# Fitting a minibinder to a thioredoxin-like protein

The starting design is a 90-residue minibinder that rests three helices and a loop against its target, a thioredoxin-like fold domain-containing protein from Planctomycetia.

Target sequence: MERIVAGVIRWAVLAAIFSPTAKCLGDSPSAATDHAKPLFKHHSYPDAWTAAQESNKPILVYVTMPQCPHCTKMLDGTYGCAEVSEMVTGSFETLEASRYTHALLVEKLHIKWYPSTVLVGSNNKVLDMIEGYVDSETFKRRLQLGIASANNSTQTR

Starting binder: QRYGYDEKGEKAFIRDVLRYEYGLDPDDPAYARAYALVKASRARLAAIRARYPPDPDDYFPFGYARDPAHFRELRELYREQRRNKAEILA

This is the structural model for those sequences.
């Protein structure tokens, strides 16, 4: 009978250690962020587009500005989540754009909020415009929908 | 902040590019060279846009992506801008 009680106690201790944390919050943020340091491989839309033609991936454009606390929060939190960073690097050609250096792109996309994340199909059409900060669970769903939309959009060429 | 389309508006825009994206103030030794390069790059962009007017049926800002020559010119311009910035900040 003690073996059953000992097993339950060991299980209960492990269950207390297993406190359900959101995967995106329970991971080592520094390690995940460091490992995903090259999140944004491209620094102009023409380069991201060229890569997308070869890879058949949609383009993710992350639009920021200097002195933007919400941009820092989204980059460190939402993009820093291991599941999000894996989807971003695995499923998209990634472009980081800034308000001043990429002023033409910002103007043409009609960016009104910082940060913004724009998903663009390999057919050069906007699939989604994610304005402002969103948490990792919401962002993951928006990415999944954008990937599905990208697969459908490749037929319009 | 919106900028005027005249020389004063351009000067204000380039100053903000250099301050916020390059980390350069007017007193920095590299400022005058950086200003000249950004201004030249803007003039080259204007010339490219004049050769390839926007397609009103193209909903995305890189509608010129459908024209390979237009796209190639923009790609080379942005690559040059990036090289210039790296050299200035090195």
């Amino acid at each position: 009978m003690e073996r059953i009680v000992a097993g339950v106690i060991r299980w209960a201790v492990l269950a207390a250690i297993f406190s359900p944390t959101a995967k995106c919050l329970g991971d080592s943020p520094s390690a995940a962020t460091d490992h995903a340091k090259p999140l944004f491989k491209h620094h102009s839309y023409p380069d991201a587009w060229t890569a997308a033609q070869e890879s058949n991936k949609p383009i993710l454009v992350y639009v920021t500005m200097p002195q933007c606390p919400h941009c820092t929060k989204m980059l460190d939190g939402t993009y820093g989540c291991a599941e999000v960073s894996e989807m971003v690097t695995g499923s998209f050609e990634t472009l980081e754009a800034s308000r001043y250096t990429h002023a033409l792109l910002v103007e043409k996309l009609h960016i009104k909020w910082y940060p913004s994340t724009v998903l663009v199909g390999s057919n050069n059409k906007v699939l989604d415009m994610i304005e402002g900060y969103v948490d990792s669970e919401t962002f993951k769903r928006r990415l999944q929908l954008g990937i599905a939309s990208a697969n459908n959009s490749t037929q319009t060429r | 902040q919106r900028y005027g389309y005249d020389e004063k508006g351009e000067k204000a825009f380039i100053r903000d590019v250099l301050r916020y994206e390059y980390g350069l103030d007017p007193d920095d030794p590299a400022y005058a060279r950086a200003y000249a390069l950004v201004k030249a790059s803007r003039a080259r962009l204007a010339a490219i846009r004049a050769r390839y007017p926007p397609d009103p049926d193209d909903y995305f800002p890189f509608g010129y992506a459908r024209d390979p020559a237009h796209f190639r010119e923009l790609r080379e311009l942005y690559r040059e801008q990036r090289r210039n910035k790296a050299e200035i900040l090195a």

Helix 1 sits against the target's Tyr100, helix 2 touches its Leu104, and helix 3 runs along its His43 to Thr50 stretch. The loop between helices 2 and 3 covers a largely hydrophobic patch around target Tyr45 and Leu109.

Every structure and outcome here comes from computation rather than measurement. Each design makes substitutions in the best binder so far, called the template, and is compared with it.

## The helices and their partners

Could Phe71 to Pro cost the binder some of its grip? Yes, the predicted grip loosens sharply. Phe71, in helix 3, lies against target Pro46 and Trp49, and the variant cannot be placed on the target with confidence. Proline lacks a backbone NH and probably disrupts the helix.

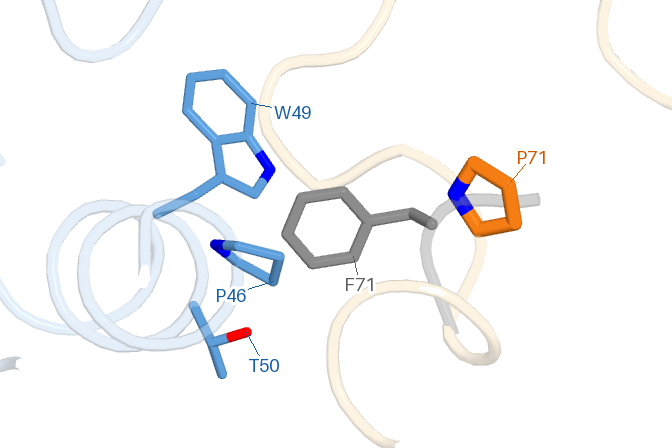
Phe71 to Pro, overlaid on the earlier pose, with the old side chain gray, the new one orange, and target Pro46, Trp49 and Thr50 blue. Here and below, any dashes link polar atoms that lie close in one sampled model; some don't hold up in repeat predictions, and the text doesn't count them.

Is a design with Leu45 to Trp, Pro61 to Trp and Arg75 to Thr an improvement? No, it is a predicted step backward. In the template, Leu45 touches target Leu104, Pro61 meets target Lys108 and Leu109, and Arg75 forms a salt bridge with target Asp47. No reliable pose emerges, so crowding by the tryptophans and loss of the charge pair are only possible explanations.

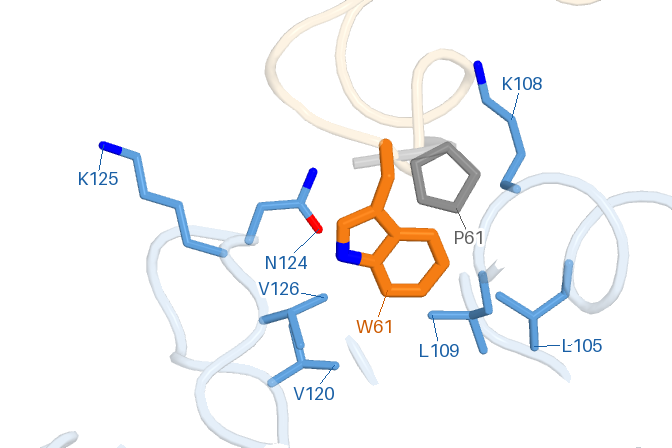
Pro61 to Trp, near target Lys108, Leu109 and Asn124.

How would you describe the impact of Tyr20 to Ile, Glu21 to Gln and Arg79 to His? Strongly negative, the prediction says. In helix 1, Tyr20 leans on target Pro66 and Tyr100, and Glu21 hydrogen-bonds to target Ser98 and Thr101. In helix 3, Arg79 pairs with target Asp47. A ring and two charges go at once, and the variant's placement becomes uncertain.

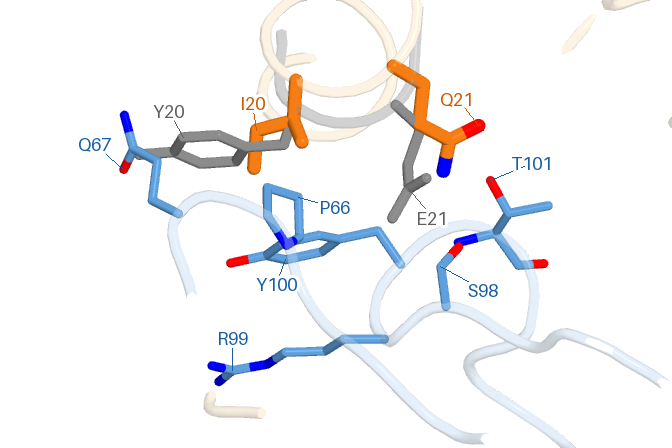
Glu21 to Gln and Tyr20 to Ile, overlaid on the earlier pose beside target Pro66, Ser98, Tyr100 and Thr101.

Could Asp16 to Tyr, Tyr20 to His and Tyr78 to Ala weaken the hold? Yes, the modelled hold is far weaker. Binder Asp16 and Tyr20 both touch target Tyr100, while Tyr78 in helix 3 covers target Ser44. Changing side-chain size on both helices may spoil their fit, but there is no dependable pose to check.

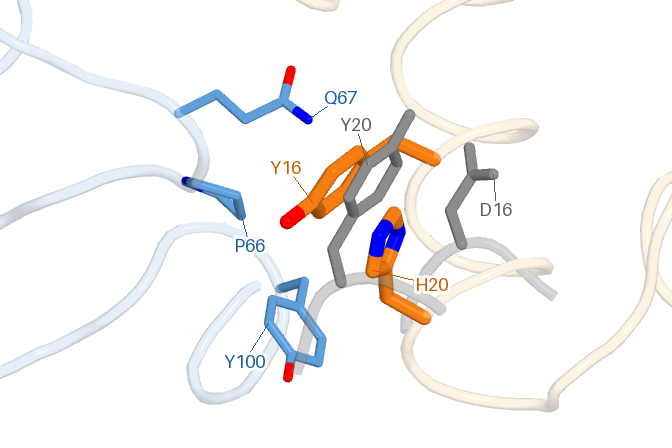
Tyr20 to His and Asp16 to Tyr, with target Pro66, Gln67 and Tyr100.

Does Phe71 to Met improve on the template, which is still the starting design? Yes, it is a predicted improvement. Methionine keeps the contacts with target Pro46 and Trp49, and binder Leu74 now reaches that proline too. A flexible hydrophobic chain may settle better than a rigid ring while, unlike proline, preserving the helix. This design becomes the template.

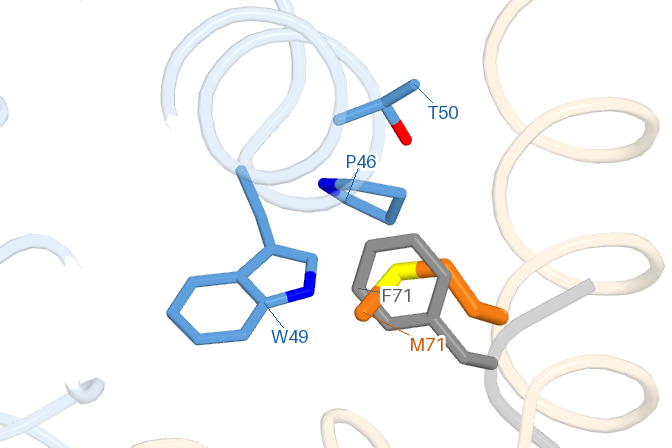
Phe71 to Met, beside target Pro46, Trp49 and Thr50.

What is the impact of Gly4 to Arg, Ala30 to Arg and Arg49 to Glu? Positive, by prediction. In helix 2, Arg49 puts a positive charge near target Lys108; glutamate turns that into a salt bridge and still touches target Leu104. Binder Arg4 gains contact with target Trp113, while Arg30 finds no lasting partner.

The pose also shifts. Binder Gln1 and Tyr3 make backbone hydrogen bonds with target Tyr133 and Tyr114, respectively, and binder Glu21 gives up its bonds to the target backbone. The charge reversal is an appealing explanation, but its share cannot be separated out. All three substitutions carry forward.

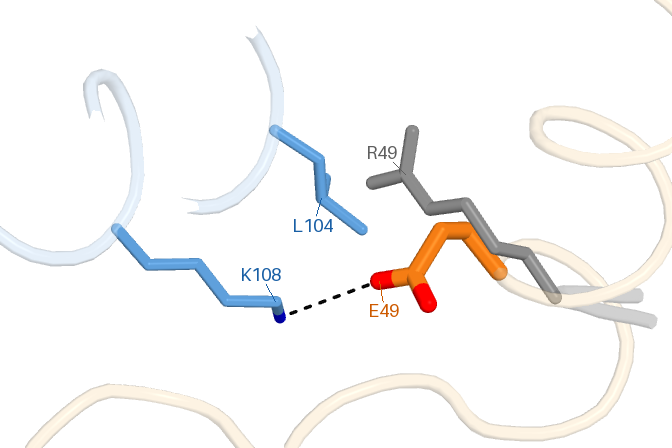
Arg49 to Glu, with target Leu104 and Lys108.

## The central loop, the N-terminus and their neighbors

Could Phe62 to Pro cost some grip? Yes, the computed grip loosens. From the central loop, Phe62 nestles among target Tyr45, Leu105, Lys108, Leu109 and Asn124, whereas proline makes no consistent contact. New contacts from binder Tyr64 and Ala65 apparently cannot replace the ring.

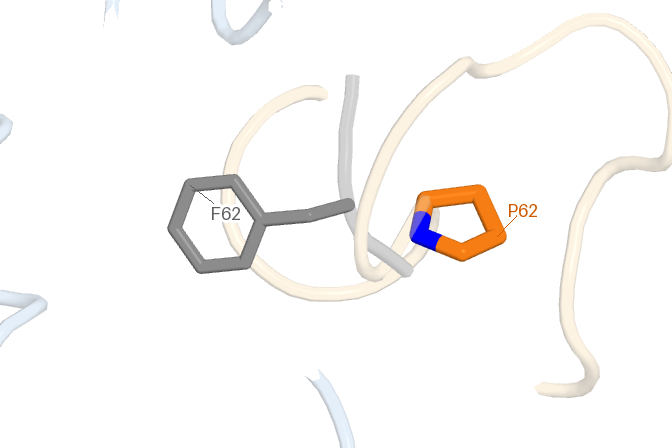
Phe62 to Pro, with the old binder overlaid on the new pose and no target residue near enough to draw.

Is the design with Tyr3 to Phe, Met71 to Gln and Arg82 to Tyr an improvement? No, it is expected to bind less well. Binder position 3 keeps its backbone bond but trades target Cys68, Pro69 and His70 for Met65. Binder Tyr82 preserves the hydrogen bond to target His43. Gln71 retains target Trp49 but loses Tyr45 and Pro46, so a polar amide may suit that surface poorly, though the other substitutions could also contribute.

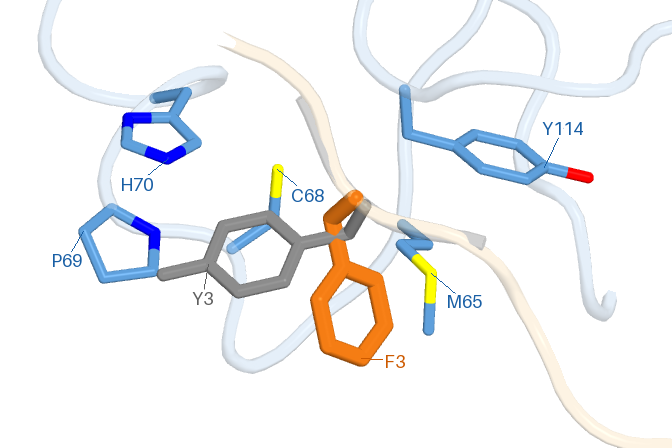
Tyr3 to Phe, among target Met65, Cys68, Pro69, His70 and Tyr114.

How does Tyr20 to Glu affect binding? Very negatively, in the prediction. Glutamate still touches target Pro66 and Tyr100 and hydrogen-bonds to Gln67, though it no longer packs against that glutamine. So small a change in contacts hardly explains the drop. Perhaps a carboxylate is costly to shield from water where a broad ring lies comfortably.

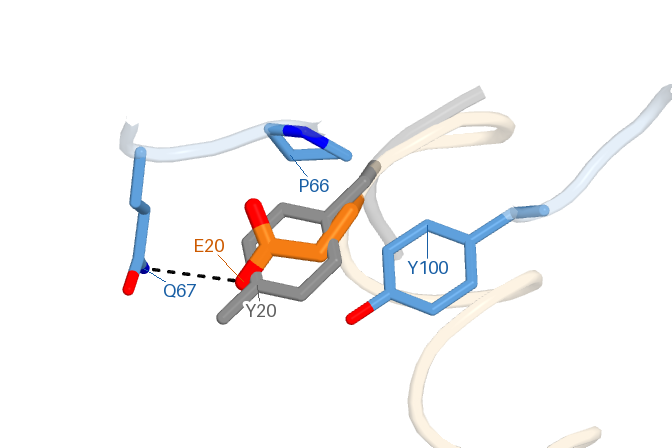
Tyr20 to Glu, beside target Pro66, Gln67 and Tyr100.

Could Arg2 to Ala and Ala65 to Ser loosen the grip? No, the predicted grip tightens. Binder Ala2 touches target Trp113 just as arginine does, Ser65 in the central loop has no steady partner, and binder Phe62 adds target Val126. These contacts leave the cause unclear. Both substitutions join the template.

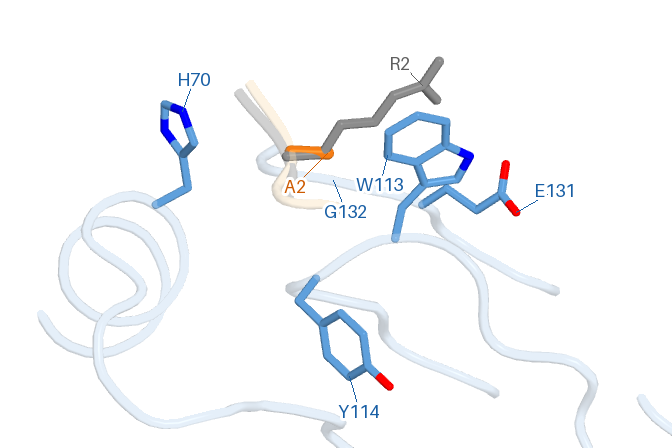
Arg2 to Ala, near target His70, Trp113 and Tyr114.

Do Ala2 to Leu, Tyr5 to Phe and Glu21 to Gly improve on the new template? No, they are a computed setback. Binder Tyr5 sits among target Met65, Arg99, Tyr100 and Tyr114, but phenylalanine holds none of them. Gly21 only grazes target Thr101 and cannot supply glutamate's side-chain hydrogen bonds. The pose shifts, binder position 2 moves from target Trp113 to Ile4, and the N-terminal backbone bonds disappear. Any of these losses could matter.

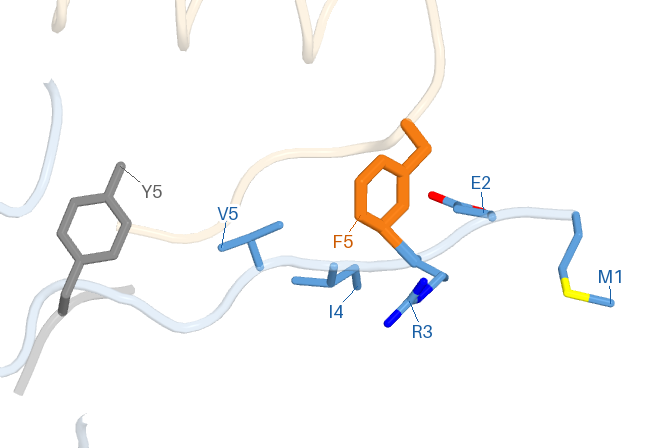
Tyr5 to Phe, with the old binder overlaid on the new pose, near target Met1 through Val5.

What does Tyr20 to Glu do on this template? Its predicted effect is strongly negative. Glutamate hydrogen-bonds to target Gln67 and stays against Pro66 and Tyr100, while binder Pro61 loses target Asn124. The repeated result suggests that a hydrogen bond is a poor exchange for aromatic packing here.

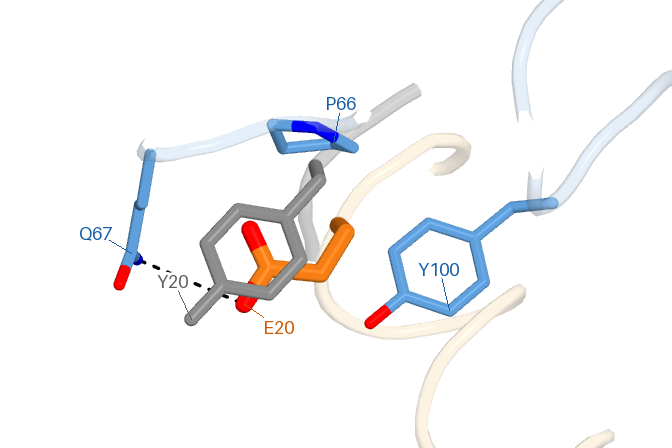
Tyr20 to Glu, with target Pro66, Gln67 and Tyr100 around it.

Could Phe62 to Pro cost the current template some grip? Yes, the modelled grip slackens. This time proline reaches target Tyr45 and Leu109, but it misses Lys108, Val120, Asn124 and Val126. It is probably too small to fill the patch.

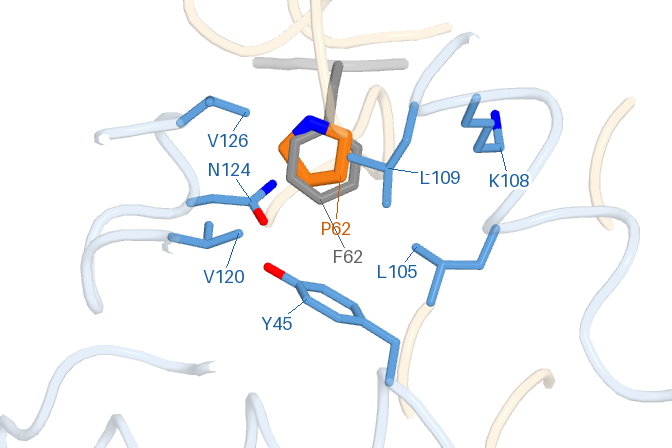
Phe62 to Pro, facing target Tyr45, Leu109, Val120 and Val126.

Is a design with Arg4 to Gly, Glu7 to Ser and Phe62 to Asn an improvement? No, it is predicted to be a long step backward. Binder position 4 loses target Trp113, and position 7 loses a salt bridge to target Arg99. Polar Asn62 keeps only target Lys108 from the ring's partners. The pose shifts and more N-terminal contacts fall away, so the damage plausibly involves both regions.

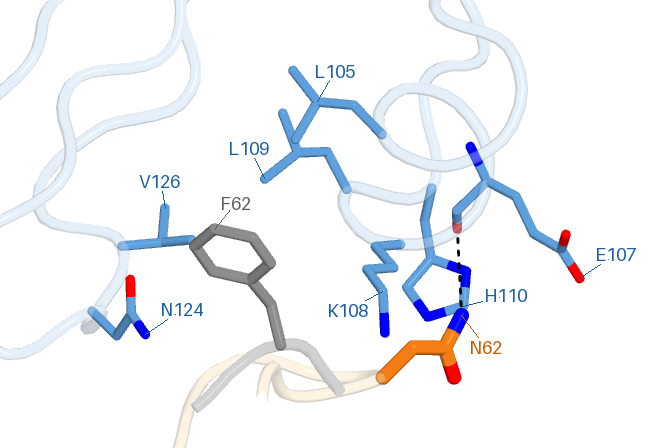
Phe62 to Asn, near target Lys108, Leu109, Asn124 and Val126.

How would you describe the impact of Tyr64 to Ile? Heavily negative, as computed. Isoleucine keeps this loop position's contacts with target Tyr45 and Lys108, and adds Leu105 and a backbone hydrogen bond to Asn124. Its neighbors change partners: binder Tyr59 and Phe60 gain contacts, while Pro61 and Phe62 lose some. The contacts alone don't account for the result, though a side chain branched close to the backbone may strain the loop.

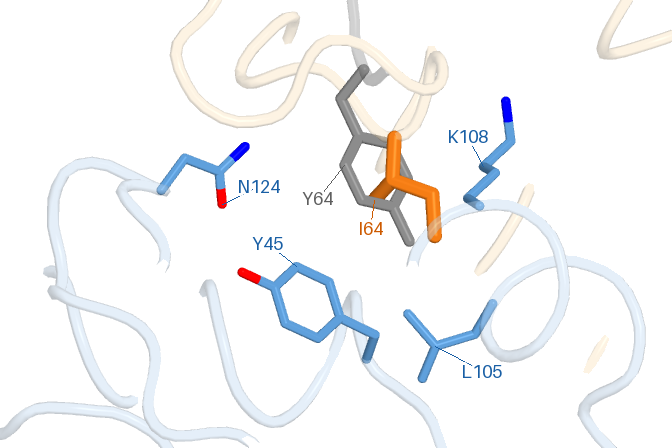
Tyr64 to Ile, among target Tyr45, Leu105, Lys108 and Asn124.

## Polar contacts across the interface

Could Tyr5 to Trp, Glu7 to Asp and Glu21 to Asp weaken the hold? Yes, the predicted hold weakens greatly. Binder Trp5 and Asp7 have no stable contacts, and Asp21 merely brushes target Thr101. Each substitution looks conservative, but aspartate is a carbon shorter than glutamate and may fall short of its partners, while tryptophan may not fit tyrosine's space.

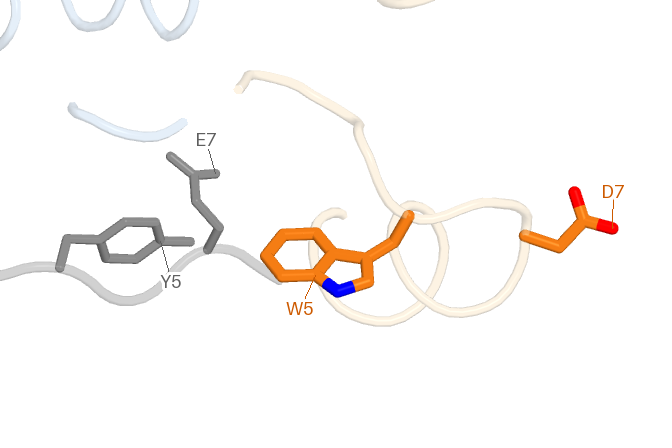
Tyr5 to Trp and Glu7 to Asp, with the old binder overlaid on the new pose and no target residue within drawing range.

Do Gln1 to Glu, Phe60 to Val and Arg75 to Phe improve on the template? No, binding is expected to be much worse. In the template, Gln1 bonds through its backbone to target Tyr133, Phe60 touches target Asn124, and Arg75 pairs with target Asp47. Phenylalanine cannot make that salt bridge, but without a trustworthy pose the cause stays open.

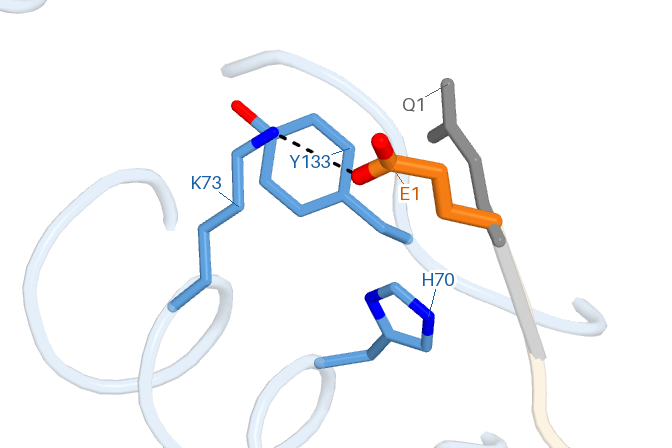
Gln1 to Glu, near target His70, Lys73 and Tyr133.

## The whole interface

The best design combines Arg2 to Ala, Gly4 to Arg, Ala30 to Arg, Arg49 to Glu, Ala65 to Ser and Phe71 to Met. It is predicted to bind far better than the starting design, with a confidently modelled interface.

Final binder: QAYRYDEKGEKAFIRDVLRYEYGLDPDDPRYARAYALVKASRARLAAIEARYPPDPDDYFPFGYSRDPAHMRELRELYREQRRNKAEILA

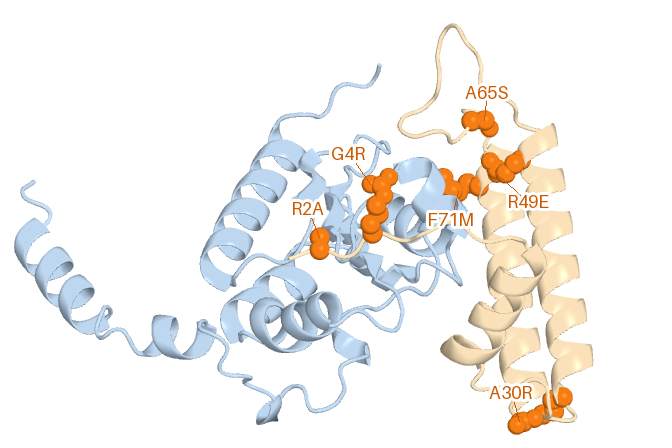
The final complex, with the target pale blue, the binder pale orange and side chains that differ from the start as orange spheres.

The clearest lessons come from single substitutions. The predictions favor aromatic rings at binder position 20, against target Pro66 and Tyr100, and at binder positions 62 and 64, around target Tyr45 and Lys108. At binder position 71, they favor flexible, hydrophobic methionine against target Pro46 and Trp49.

Evidence for the rest comes from grouped substitutions and is less direct. The favored design offers Glu49 to target Lys108, Glu7 to target Arg99, and Arg75 and Arg79 to target Asp47. Its Glu21 reaches target Ser98 and Thr101, and its N-terminus bonds to the backbone of target Tyr114 and Tyr133, with binder Tyr5 packed alongside.

The predictions argue against proline at binder position 62 or 71, glutamate at 20 and isoleucine at 64. More tentatively, they favor keeping the charge and full length of the side chains that reach the target's polar groups.